Fitting a Helical Minibinder to a Probable Chorismate Pyruvate-Lyase

A surface that mixes nonpolar side chains with charged and hydrogen-bonding groups poses two problems at once: a binder must cover the hydrocarbon, yet leave no polar group buried without a partner. The site studied here, on a probable chorismate pyruvate-lyase from Burkholderia, was such a surface. All structures and effects on binding were judged from computed models of the complex, and none was measured.

Target sequence: MHWVDSIDIDVLPVEACWLQAGGSLTRRLQALGEYSLSVVSEHRAFPHADEMAGLEGFGAQDCWIREVVMSLDGVPCVCARTLVPTSGIDSDWQDVRKLGNVPLGHLLYHPSITRTCFEYSVVEGRSPLADLSLRFGRISGRRLARRSRFFKSEIPIQVSECFLPDFWSFAAPQVLEAECAG

Starting binder sequence: NLIVEPAEQFLADLEAAAAENKDDPREIAKEEYRKYMKEFRKKARNSGDPGDLQRLARILTQIIIDFLFDA

The two are predicted to dock like this:
Amino acid sequence: MHWVDSIDIDVLPVEACWLQAGGSLTRRLQALGEYSLSVVSEHRAFPHADEMAGLEGFGAQDCWIREVVMSLDGVPCVCARTLVPTSGIDSDWQDVRKLGNVPLGHLLYHPSITRTCFEYSVVEGRSPLADLSLRFGRISGRRLARRSRFFKSEIPIQVSECFLPDFWSFAAPQVLEAECAG
Amino acid sequence: NLIVEPAEQFLADLEAAAAENKDDPREIAKEEYRKYMKEFRKKARNSGDPGDLQRLARILTQIIIDFLFDA
């Protein structure tokens, strides 16, 4: 996957609004329908090449990997892939292993935790996030992704999120919100 | 026409809900939209015919805009 610092791709205003919005994705999703989260997998693996660069020197080690799908009204809307370097899962980020079906945001949205700016991608080619995203929802339709890193101290946790094609039928009325209007 | 009949019924239902308006018209419209799309998704799953959800979503959203901002 190819990650860029700004949305130079041709996206609709509502798409840009959701891709760029900080804060709790879970809370924003809950406003659109009956939210549920399913854990797809949790395992250790070496990060993929496109994932290593974002881990700022911690990418040359195994990571604890958590993959989830978030649904609205039973419809898959967002899938996410979280990477925690082994040195982090054994220290600052050890509680990630204990989340179960609890959204990751419960650990991340805290005053002492900082977040990087987003990077964006249109999902294409072979990558773990692309493979995850193709397991849910309809095959046709554009898959828009974002990623960022969170820091409690020096070791990052990388969160990558892909908005699935069916999500946009839930978000369409958001054009009524001033900040999402085109 | 797969889209015209649902769109006409949505406008009628939106007008009826707003006639009983005790709340913000924008919130009423968003709630009606959610109900309609939920039923349409359910119908599409049960019949095995998914329809054009994106097209319907755009049409219903435009109906809401016209309803709220009609001069």
């Amino acid at each position: 996957m190819h990650w860029v610092d700004s949305i130079d791709i041709d996206v609709l205003p509502v798409e840009a609004c959701w891709l760029q919005a900080g804060g709790s994705l879970t809370r924003r999703l809950q406003a659109l329908g009956e939210y549920s989260l399913s854990v797809v997998s949790e395992h250790r693996a070496f990060p993929h090449a496109d994932e290593m660069a974002g881990l700022e020197g911690f990418g040359a080690q195994d990571c604890w990997i958590r993959e989830v799908v978030m649904s609205l009204d039973g419809v898959p809307c967002v899938c996410a892939r979280t990477l925690v370097p082994t040195s982090g899962i054994d220290s600052d980020w050890q509680d990630v292993r204990k989340l179960g079906n609890v959204p990751l945001g419960h650990l991340l949205y805290h005053p002492s935790i900082t977040r990087t700016c987003f990077e964006y991608s249109v999902v294409e080619g072979r990558s773990p996030l692309a493979d995850l995203s193709l397991r849910f929802g309809r095959i046709s339709g554009r898959r828009l992704a974002r990623r960022s890193r969170f820091f409690k101290s020096e070791i990052p946790i990388q969160v990558s999120e892909c908005f699935l094609p069916d999500f946009w039928s839930f978000a369409a009325p958001q054009v009524l919100e001033a900040e999402c209007a085109g | 026409n797969l889209i015209v009949e649902p769109a006409e019924q949505f406008l009628a239902d939106l007008e009826a809900a707003a006639a009983e308006n005790k709340d913000d018209p924008r919130e009423i419209a968003k709630e009606e939209y959610r109900k309609y799309m939920k039923e349409f998704r359910k119908k599409a799953r049960n019949s095995g015919d998914p329809g054009d959800l994106q097209r319907l979503a755009r049409i219903l959203t435009q109906i809401i805009i016209d309803f709220l901002f009609d001069a």

The 71-residue binder met the target with its second and third helices. Helix 2 offered mostly polar groups to target residues including D73, S169 and E177, while helix 3 lay along the target's S169, A172 and L176. Every mutation was made in the binder, and each mutant was built from and compared with the running best, initially the starting design.

When introduced into this binder, R41Y+I64E+F69Y greatly impaired predicted binding. R41 in helix 2 had hydrogen-bonded to target S169 and rested against F170, while in helix 3, I64 met target L176 and F69 grazed it. The mutant had no reliably modelled placement. Losing the arginine and putting a carboxylate beside a leucine were both plausible causes.

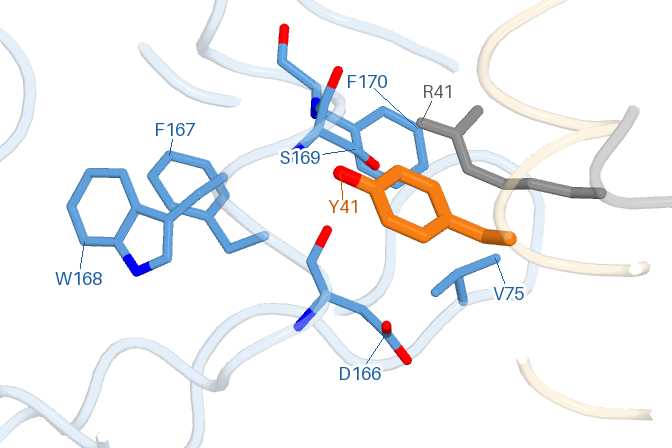
R41Y laid onto the earlier design's pose near target S169 and F170, with the old side chain gray, the new one orange and target residues blue. Dashes in these pictures mark polar contacts in a single prediction; the discussion ignores those that don't recur across predictions.

The prediction for K30R+K38I+L53A+T61S was that binding went sharply down. K30 had formed a salt bridge with target E177, K38 had leaned on D73, L53 had brushed D166 and S169, and T61 had touched A172. Trimming two side chains and removing a positive charge near an aspartate may have cost too much, but the new complex was too uncertain to tell.

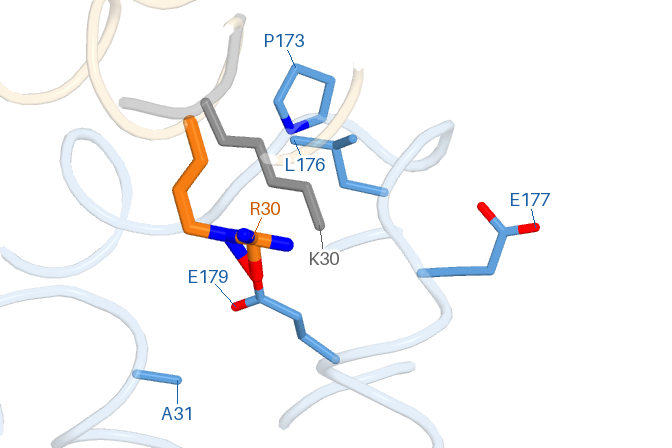
K30R with target P173, L176, E177 and E179.

The binder was changed by R34V+T61W+L68Y, and a large predicted impairment followed. Valine could not reproduce the salt bridge from R34 to target D73. In helix 3, bulky rings replaced side chains that had fitted against target A172 and L176, so crowding was also possible. No trustworthy pose emerged to distinguish these explanations.

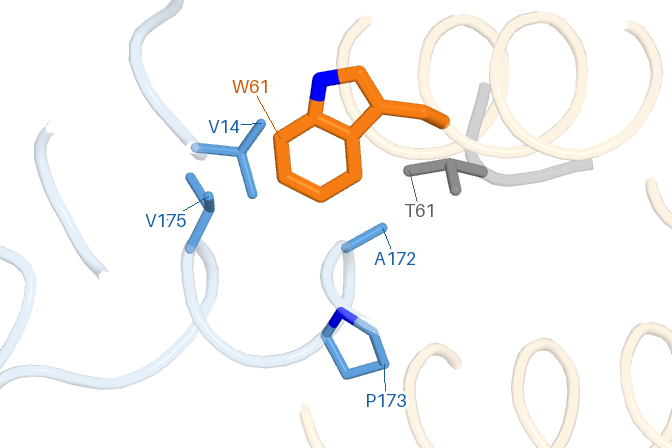
T61W with target A172, P173 and V175.

Mutant K30F+R41Y+I65V gave a large loss of predicted affinity. It removed the lysine paired with target E177 and the arginine bonded to S169, and shortened a residue that skimmed V175 and L176. Its position on the target was unresolved, perhaps because aromatic rings were poor substitutes for two flexible, charged side chains.

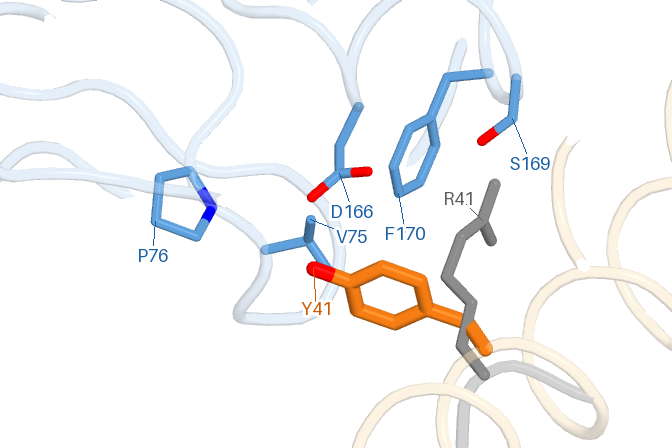
R41Y superimposed on the earlier pose, near target V75, S169 and F170.

With R41M alone, the binder was predicted to hold the target far more loosely. Methionine kept a long chain that might have lain against target F170, but lacked the guanidinium group that could donate a hydrogen bond to S169. This single change left no convincing complex, suggesting that nonpolar contact was insufficient here. The tyrosine mutants were consistent with a specific need for arginine.

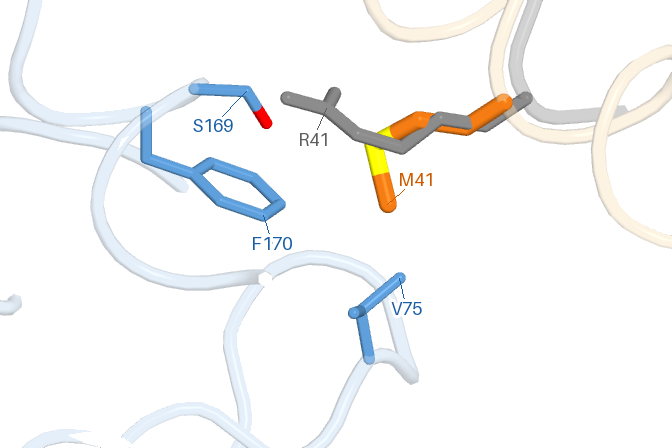
R41M laid onto the earlier pose beside target V75, S169 and F170.

Consider Y33M+R41L+I64V+L68I, which greatly worsened computed binding. Y33 in helix 2 had hydrogen-bonded to the backbone of target S169 and covered P173, and methionine had neither its hydroxyl nor its ring. Both helix 3 mutations reshaped side chains touching target L176. No dependable pose was found, although replacing R41 might by itself have explained that.

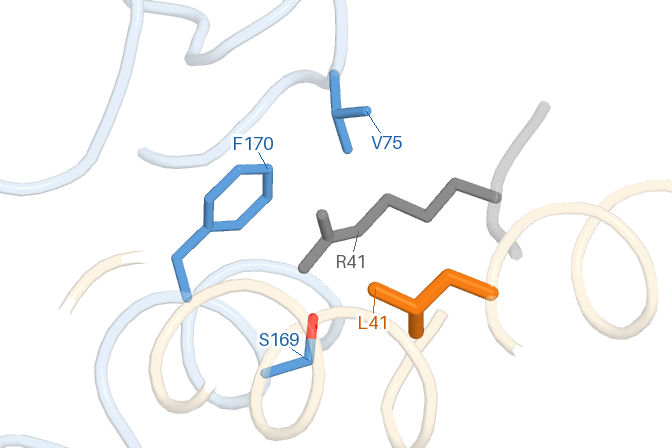
R41L overlaid on the earlier pose, with target V75, S169 and F170.

Introducing Y33F+R34K+K38I severely impaired modelled binding. Phenylalanine lacked the hydroxyl for bonding to the backbone of target S169, lysine shortened the reach of position 34 toward D73, and isoleucine removed another charge near that aspartate. The binder could not be placed with confidence, so retaining R41 was not enough.

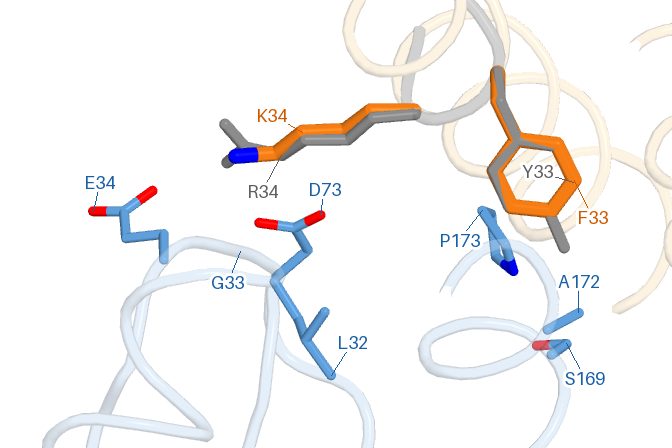
Y33F and R34K laid onto the earlier pose, with target G33, D73, S169 and P173.

For L53V, the call was that predicted binding went up. This helix 3 leucine had lightly touched target D166 and S169, and the smaller valine grazed only S169. That difference did not explain the gain, though a small adjustment of the pose was possible: R41 now also bonded to the backbone of target S169. The mutant became the running best.

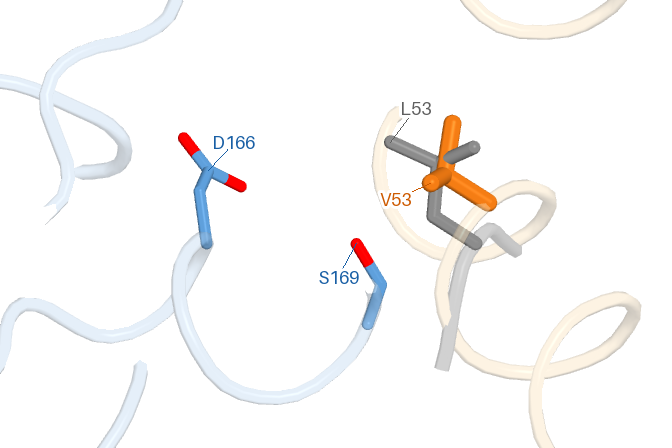
L53V beside target D166 and S169.

The binder was next changed by A12G+D52Q+I64M, with no net effect on expected binding. Positions 12 and 52 made no lasting target contact in either form. M64 lay against target P173 and L176, where isoleucine in the running best only brushed L176. Binder P50 and Q54 also reached target I139, but R26 lost its hydrogen bond to the L176 backbone. These changes may have cancelled, and the mutations were not kept.

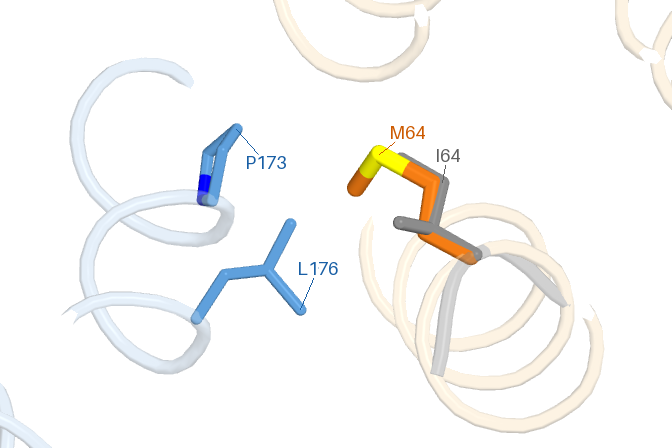
I64M with target P173 and L176.

Mutant K38M+R41Q+P50I+L68V showed a steep loss of predicted affinity. The original residues had touched the target at D73, at S169 and F170, lightly at R138, and at L176, respectively; their replacements could not be located reliably. Glutamine can form hydrogen bonds but is shorter than arginine and neutral, so position 41 was again a likely contributor.

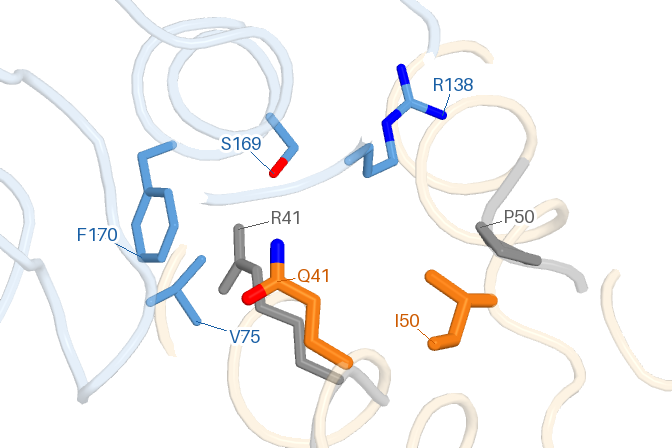
R41Q and P50I superimposed on the earlier pose, with target R138, S169 and F170.

As for R26E+R34K+G51R, the binder was expected to grip the target much more loosely. R26 had bonded to the backbone of target L176, R34 by now rested on L32 and G33, and G51 skirted R138. With no credible pose, charge repulsion was only an inference: the mutations would have put an acid near target E177 and a base near R138.

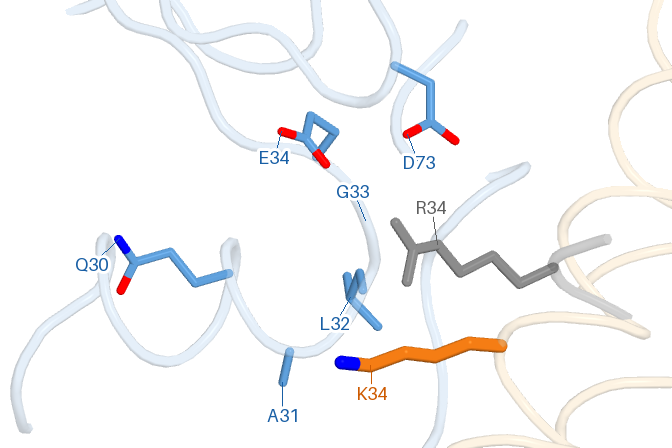
R34K with target L32, G33 and D73.

Consider R26E+Y33F+Q54T, which also made predicted binding much worse. It removed side-chain donors for the backbone of target L176 and S169, and shortened a glutamine that loosely bordered R138 and the helix around D166. The complex was poorly defined. R26E and Y33F had each appeared in an earlier loss, but neither was tested alone.

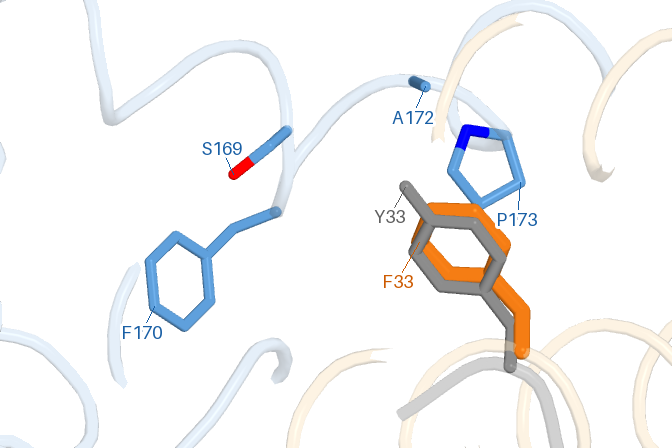
Y33F with target S169, F170, A172 and P173.

When placed in the running best, K30M+Y33M+F69L strongly impaired computed binding. K30 had paired with target E177, Y33 had bonded to the S169 backbone, and both had touched P173, whereas F69 scarcely reached L176. The methionines offered nonpolar bulk without those polar interactions, a possible reason that no settled pose was found.

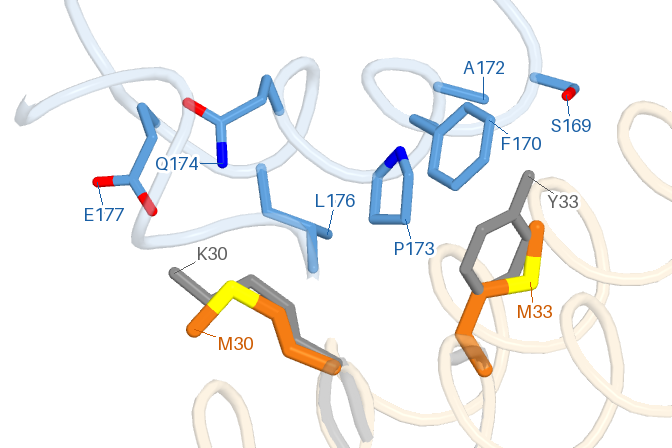
Y33M and K30M overlaid on the earlier pose, near target S169, P173 and E177.

The verdict on M37F was that predicted binding fell a long way. M37 had made only glancing contact with target S169, but it sat between Y33 and R41 on the same face of helix 2. A rigid ring there may have disturbed both neighbours, although the mutant gave no reliable structure in which to check this.

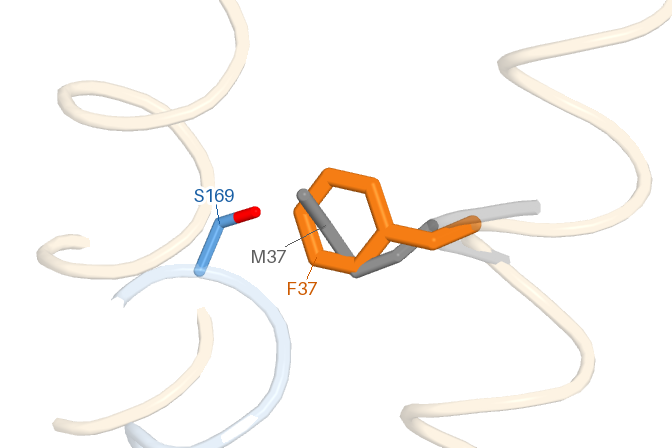
M37F laid onto the earlier pose beside target S169.

Changing the binder by P50E had no net effect on modelled binding. Glutamate, like proline, only grazed target R138, and no salt bridge appeared despite their opposite charges. Elsewhere, binder Y33 lost its packing against target S169. Proline was retained.

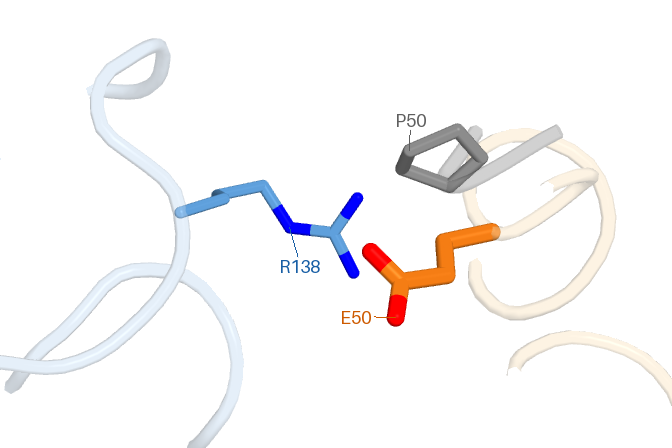
P50E beside target R138.

Mutant N46G+R55T+T61V+F69A brought a gain in predicted affinity. T61 had rested on target A172, and valine, with a methyl in place of the hydroxyl, covered both A172 and P173. Positions 46 and 55 had no persistent target contact, and A69 gave up a faint touch on L176. A better nonpolar match at position 61 was a reasonable explanation, but it was not isolated. All four mutations entered the running best.

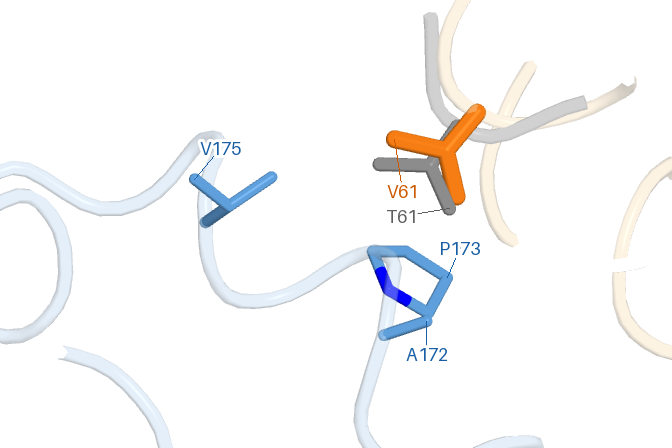
T61V with target A172, P173 and V175.

With P6T+R26L+I65K, the binder was predicted to hold the target more tightly. In the running best, R26 and I65 had only brushed target L176. Now L26 lay against L176 and E177, and K65 against L176, presumably through its methylene chain. Binder V61 also reached that leucine as L68 withdrew, and binder E27 no longer sat close to the like charge of target E177. Position 6 stayed off the interface. Better packing and less repulsion may both have helped, and all three mutations were carried forward.

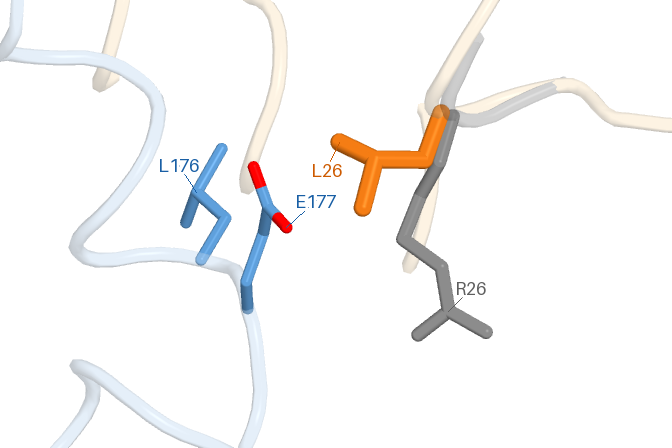
R26L with target L176 and E177.

Consider F67V, which left expected binding about where it was. Neither side chain at this helix 3 position made sustained contact with the target, which probably explained the indifference. F67 was kept.

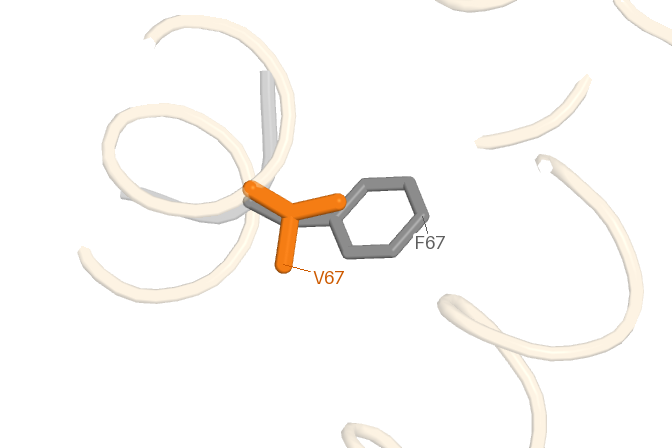
F67V, with no target residue close enough to be drawn.

The best design overall carried P6T+R26L+N46G+L53V+R55T+T61V+I65K+F69A. Its predicted binding was far better than that of the start, and its interface was modelled with confidence.

Final binder sequence: NLIVETAEQFLADLEAAAAENKDDPLEIAKEEYRKYMKEFRKKARGSGDPGDVQTLARILVQIIKDFLADA

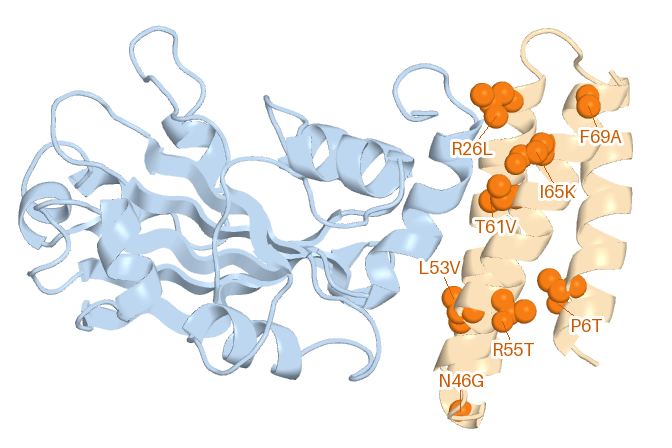
The whole final complex, with the target pale blue, the binder pale orange and side chains that differ from the start as orange spheres.

The predictions favored a binder that kept specific polar partners on helix 2. The clearest was arginine at 41, against target S169 and F170. Tyrosine at 33 served the S169 backbone and P173, and lysines at 30 and 38 met E177 and D73, though these three were changed only in combinations. Over target A172, P173 and L176, the favored design supplied aliphatic packing from L26, V61, I64 and the stem of K65. Binder Q54 and A57 rested on target R138 and S169, and valine was preferred to leucine at 53.

The predictions argued against replacing R41 or putting phenylalanine at 37. With less certainty, they also disfavored removing the Y33 hydroxyl, placing acids at 26 or 64, and setting a large ring at 61.